The target is a DUF4440 domain-containing protein from Gammaproteobacteria, and the sequence shown may be a single domain of it. The site considered here is mostly helical, with adjoining loops, and mixes nonpolar side chains with polar and charged ones.

Target sequence: MTSEQQKALTKQLIALELQLHQAETRRNKALLNLLVANGFEEIASSGVRFNKAHVLQRLPEEQAPSVDAFDFEVRLLSKDLAQVLYKAKLRKAGEMQSKLSLRSSLWQLNSLGWQMVFHQGTAVLPASGPV

Starting minibinder, 94 residues: MSSELTEEQLEEIEEKIRKAHERIKRIAESGKGFSEEDIKLVAAELREILRAAKEAGLFEDVAKAIKFLFGRYFKLYPGLKKAFEEVYEEVKKE

Folding the sequences together gives this model.
Amino acid sequence: MTSEQQKALTKQLIALELQLHQAETRRNKALLNLLVANGFEEIASSGVRFNKAHVLQRLPEEQAPSVDAFDFEVRLLSKDLAQVLYKAKLRKAGEMQSKLSLRSSLWQLNSLGWQMVFHQGTAVLPASGPV
Amino acid sequence: MSSELTEEQLEEIEEKIRKAHERIKRIAESGKGFSEEDIKLVAAELREILRAAKEAGLFEDVAKAIKFLFGRYFKLYPGLKKAFEEVYEEVKKE
């Protein structure tokens, strides 16, 4: 893969990750079904596991958090498997403070294009907060 | 709008989208462009998809998903874009 091809793929995968953060996308079950693989698994920061069926049921019903995603790294593990690593500051509606997490996603290439097969967020706790 | 969506309805819609996408990709990769017959076949497939979506209460959501998945082909092939827009309006009015 050339450097230019790798840069283009990196931009594509970051855009797909960001697409899944959009409230309009998260409310669209048909689009979620195209972006999320049938074997999808998520490990929440609570330790709870979610599959695709849960995502399709849960995301349209919840209010999407405000997400500021940055420091992306894309690792091409094979021609049809990529890992997207990044940091995210999330703020749920009604909350004053953003929470920082480290995020890891796996994307797999198939006949519909790239689909997410795995996502995990790891919370980064503040040392202490002011009173 | 229907609050219920079965896994079977989503799978049916996805399969129809997959078949239409594979046809468009194959024709685009041939280098010959889209003939009138090609556009008629794709339009029929898109009509089936949007009718299934409307029955499931997902018409607008599926239309947006089609635009997302097929968008680069619609930009490269205006006849294809026009066919989708015509089918969209046709099925919306049904």

All structures and binding effects described here are computed, and none is an experimental observation. Mutations are always in the binder, and each trial is compared with the parent sequence, the best design up to that point. The starting design has no reliably predicted position on the target.

Trial 1 combines L10N in helix 1 with D61Q in helix 3 and ranks worse. A nonpolar side chain becomes an amide, and an acid loses its charge. Neither design is placed with confidence, so no particular contact can be blamed.

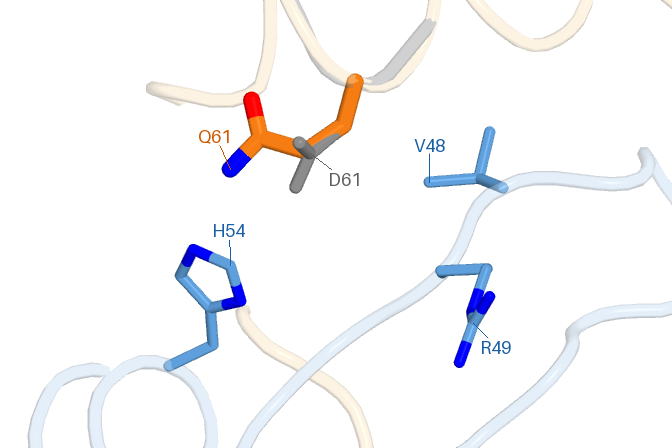
D61Q near target V48, R49 and H54, with the old binder laid onto the new pose, the old side chain gray, the new one orange and target residues blue. Throughout, dashed lines are the polar contacts of just the one model drawn; the description keeps to bonds found in a majority of the models.

In trial 2, L5D and E22Q in helix 1, with A65V in helix 3, are predicted to weaken binding. Valine is bulkier than alanine and less suited to a helix, but the binding mode remains too uncertain to show whether this matters.

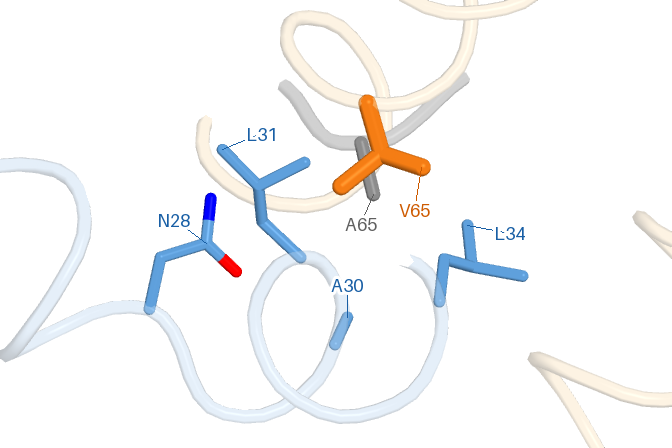
A65V with target N28, A30, L31 and L34.

L5E, R18Y and D61E, tested in trial 3, are predicted to be deleterious. Helix 1 gains an acid and trades a positive charge for an aromatic ring, while the acid in helix 3 lengthens. No dependable interface emerges.

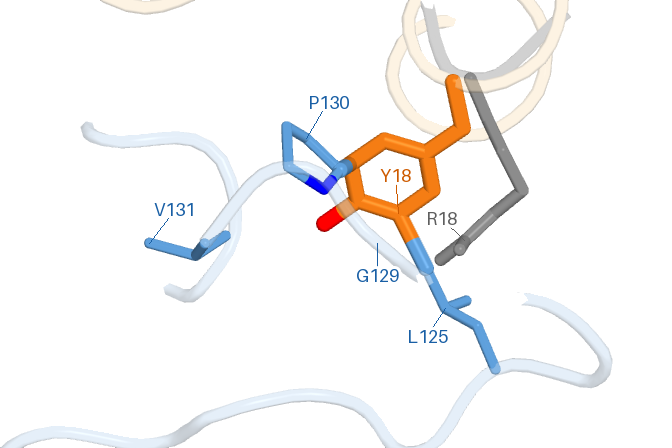
R18Y near target L125, P130 and V131, with the old binder overlaid on the new pose.

Trial 4 pairs E14N with A65M and ranks worse. It shortens and neutralizes an acid in helix 1 and replaces a methyl group in helix 3 with a long, flexible chain. The contacts are too uncertain to explain the result.

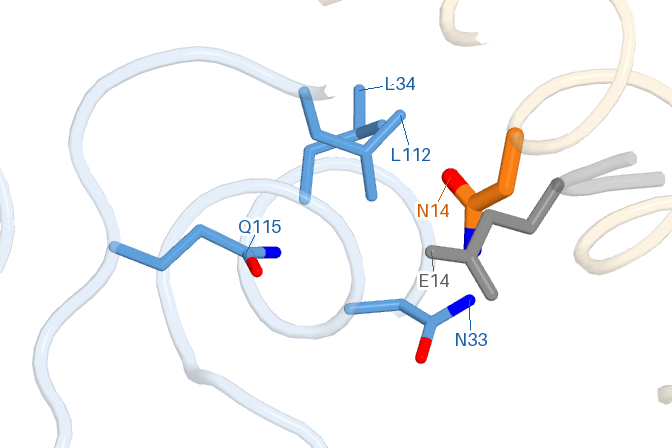
E14N with target N33, L34 and L112.

With H21Y, A65L and F68G, trial 5 is predicted to bind worse. Positions 21 and 65 grow, while position 68 loses its side chain. Glycine tends to destabilize helices, a possible cost, although its effect is not isolated.

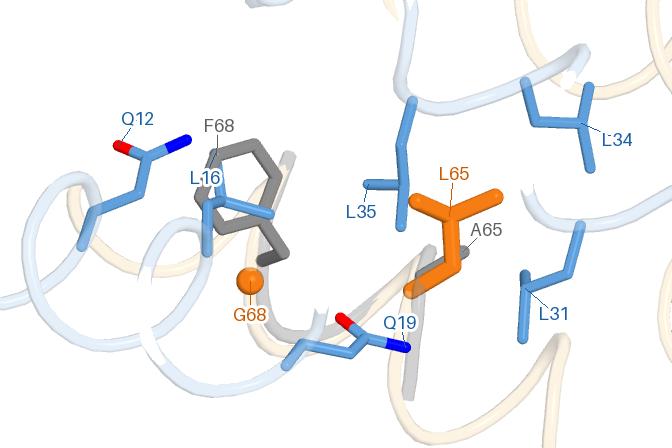
A65L and F68G near target L16, Q19, L31 and L35, with the old binder overlaid on the new pose.

Trial 6 introduces R18F and F68L, which are predicted to weaken binding. Helix 1 gains an aromatic ring and helix 3 loses one, and the binder still finds no convincing place on the target.

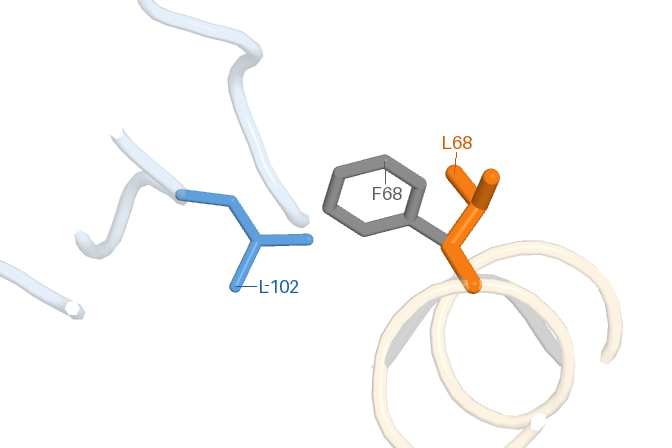
F68L near target L102, with the old binder overlaid on the new pose.

I17V, R18L and D61I rank worse in trial 7. The first trims a nonpolar side chain, and the others replace charges with hydrocarbon. Added hydrophobicity does not, in this combination, produce a defined complex.

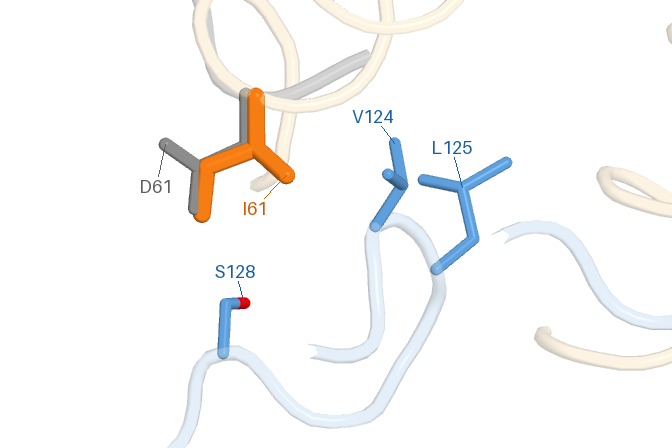
D61I near target V124, L125 and S128, with the old binder overlaid on the new pose.

In trial 8, E14D and D61Y are predicted to be deleterious. Position 14 keeps its charge on a shorter arm, while position 61 becomes aromatic. There are no trustworthy contacts from which to infer a cause.

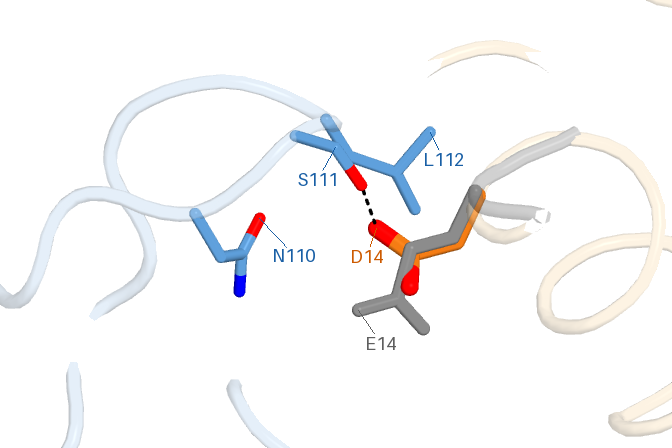
E14D near target N110, S111 and L112, with the old binder overlaid on the new pose.

Trial 9, carrying R18K and L69V, is predicted to bind worse. Both mutations are conservative, keeping a positive charge in helix 1 and a nonpolar group in helix 3. The placement stays unresolved.

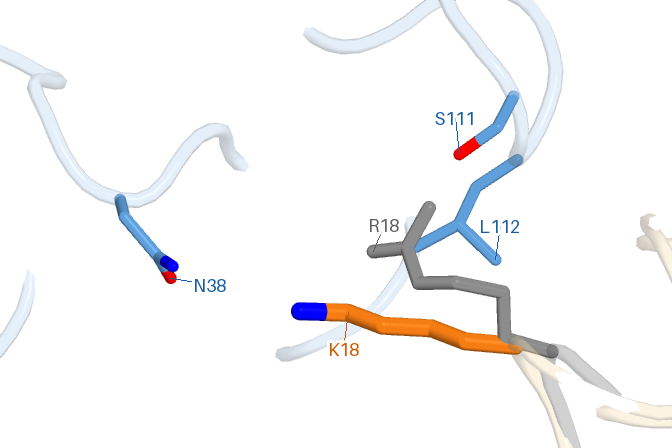
R18K with target N38, S111 and L112.

The combination of L5T, R18P and D61E in trial 10 ranks worse. Proline lacks the backbone NH needed for helical hydrogen bonding and may disturb helix 1, though the uncertain model cannot confirm this.

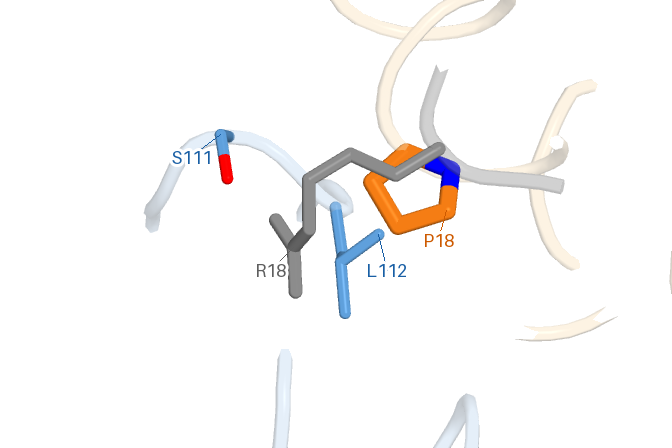
R18P with target S111 and L112.

For trial 11, L5F and A65V are predicted to weaken binding. Both enlarge nonpolar side chains without settling the binder on the target. A65V also appeared in trial 2, but it has different companions here and cannot be judged alone.

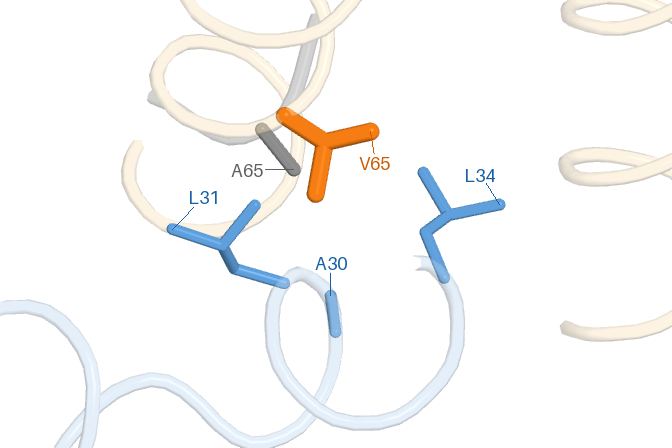
A65V with target A30, L31 and L34.

Trial 12 joins L5E to A65P and is predicted to be deleterious. A proline within helix 3 could bend or break it, but again no reliable contacts support an explanation. The starting design remains the parent sequence.

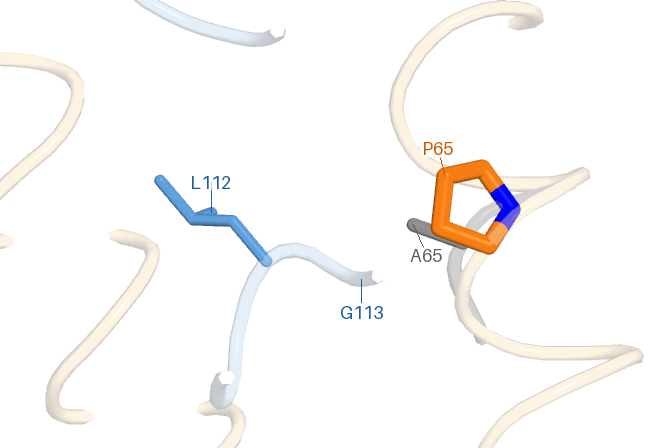
A65P near target L112 and G113, with the old binder overlaid on the new pose.

Trial 13 makes H21M in helix 1 and L69K in helix 3 and is predicted to bind far better. Where H21 and L69 had no assignable partners, a defined interface now appears. M21 rests against target L112, a natural match between a flexible nonpolar chain and a leucine. K69 lies against target L34 and forms a hydrogen bond to the backbone of target L112.

Lysine can serve both roles because its hydrocarbon stem ends in an amino group able to donate a hydrogen bond. Neither the original leucine nor the valine of trial 9 offers such a donor. The two new residues plausibly anchor both helices at the same target loop, but their contributions cannot be separated. Both enter the parent sequence.

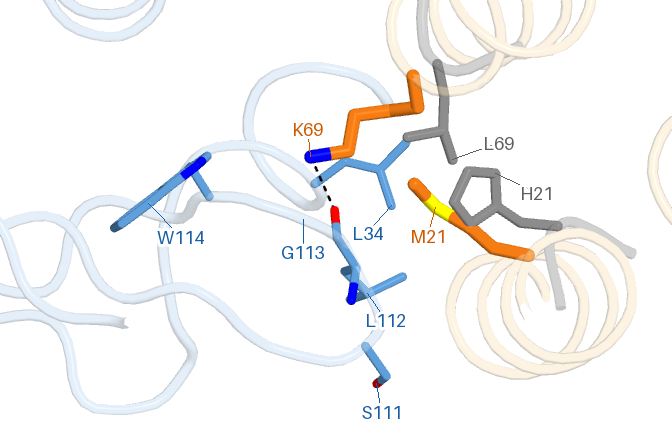
L69K and H21M with target L34, S111, L112, G113 and W114.

In trial 14, S3E and Y73K are predicted to be neutral. Binder S3, in helix 1, only grazes target Q57, and glutamate there keeps no persistent contact. Position 73, in helix 3, has no steady partner on the target as either tyrosine or lysine. So little changes at the interface that a similar ranking is understandable, and neither mutation is kept.

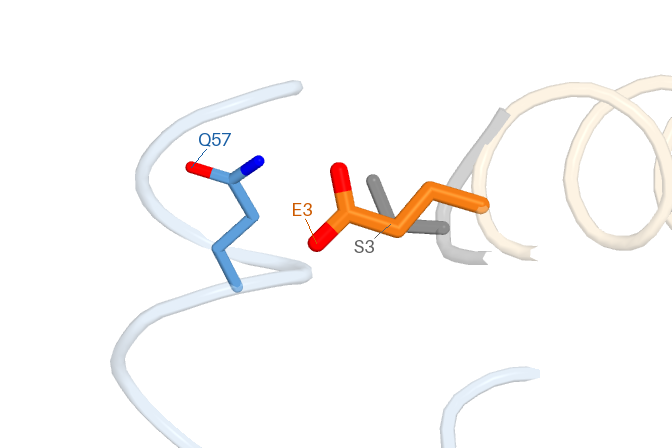
S3E with target Q57.

Trial 15 combines E7M, V42I and R72E and ranks better. In helix 1, E7 had no lasting contact, whereas M7 packs against target L56. Methionine suits a leucine surface better than a charged carboxylate does, so it may extend the nonpolar interface. Position 42, in helix 2, makes no steady contact before or after, and R72E, in helix 3, gives up a marginal contact with target Q12. M7 offers the most direct explanation, although effects of the other mutations on the binder's fold or charge cannot be excluded. All three are carried forward.

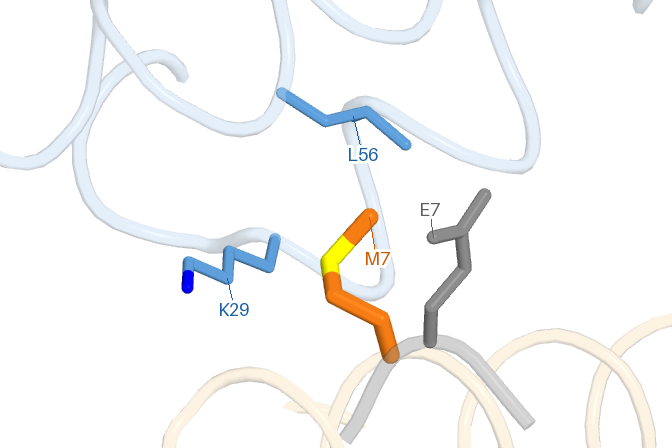
E7M with target K29 and L56.

With T6E and I39L, trial 16 is predicted to bind far better. T6, in helix 1, did not consistently reach the target. The longer, negatively charged E6 lies along target K29 and forms a salt bridge with it. Binder S3, although unchanged, gains a hydrogen bond to target Q57, suggesting that this end of the helix is seated more firmly. Position 39, in helix 2, lacks a steady target contact as either isoleucine or leucine. Charge pairing is a plausible source of the gain, but T6E is not tested alone. Both mutations are retained.

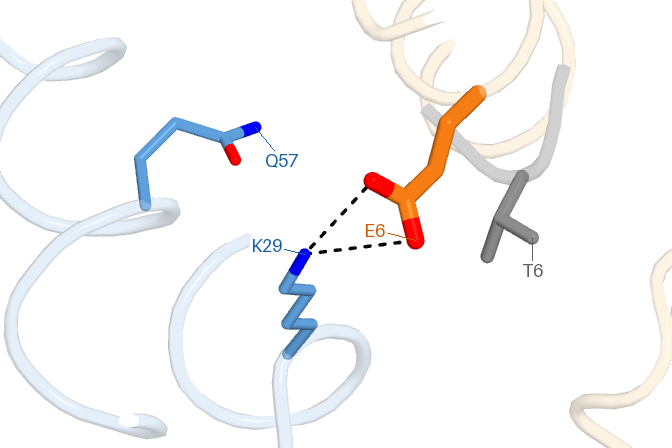
T6E with target K29 and Q57.

The best design overall carries T6E, E7M, H21M, I39L, V42I, L69K and R72E. It ranks far better than the start, and its interface is predicted with confidence.

Final sequence: MSSELEMEQLEEIEEKIRKAMERIKRIAESGKGFSEEDLKLIAAELREILRAAKEAGLFEDVAKAIKFKFGEYFKLYPGLKKAFEEVYEEVKKE

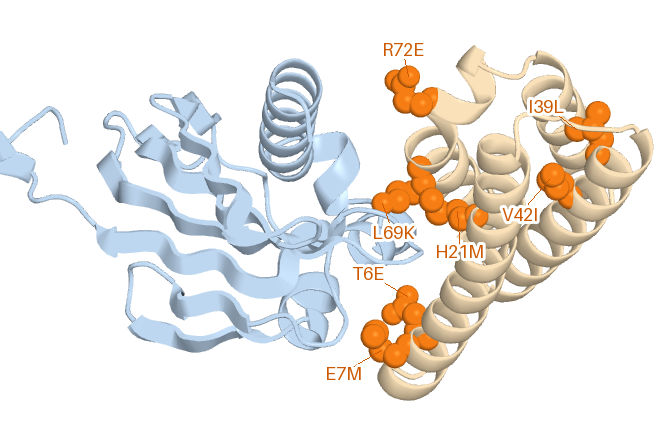
The whole final complex, with the target pale blue, the binder pale orange and side chains that differ from the start shown as orange spheres.

The predictions favor a binder that meets this target with helices 1 and 3, covering its nonpolar surface and pairing with the polar groups around it. Methionines suit binder positions 21 and 7, facing target L112 and L56. Position 69 is well served by a long side chain with a terminal donor, covering target L34 while reaching the L112 backbone. An acid at position 6 complements target K29.

Inherited residues supply the rest of the modelled interface. Among the binder's nonpolar side chains, L10 meets target K29 and A30, I17 meets L34, V62 meets A30, and the small A65 fits against A30 and L31. The ring of binder F68 spans target L16, Q19, L31 and L35. Among its polar residues, E14 pairs with target K52 and hydrogen bonds to N33, K64 pairs with target E24, and R18 and E22 both hydrogen bond to target S111. Binder S3 hydrogen bonds to target Q57, and the backbones of binder L10 and D61 do so to target N33 and N28, respectively.

The predictions argue for caution in replacing binder L10, E14, I17, R18, E22, D61, A65 or F68, and against placing proline or glycine within the contacting helices. Every combination that altered these residues ranked worse, but those mutations came in groups and before any binding mode was established, so the case against each one remains tentative.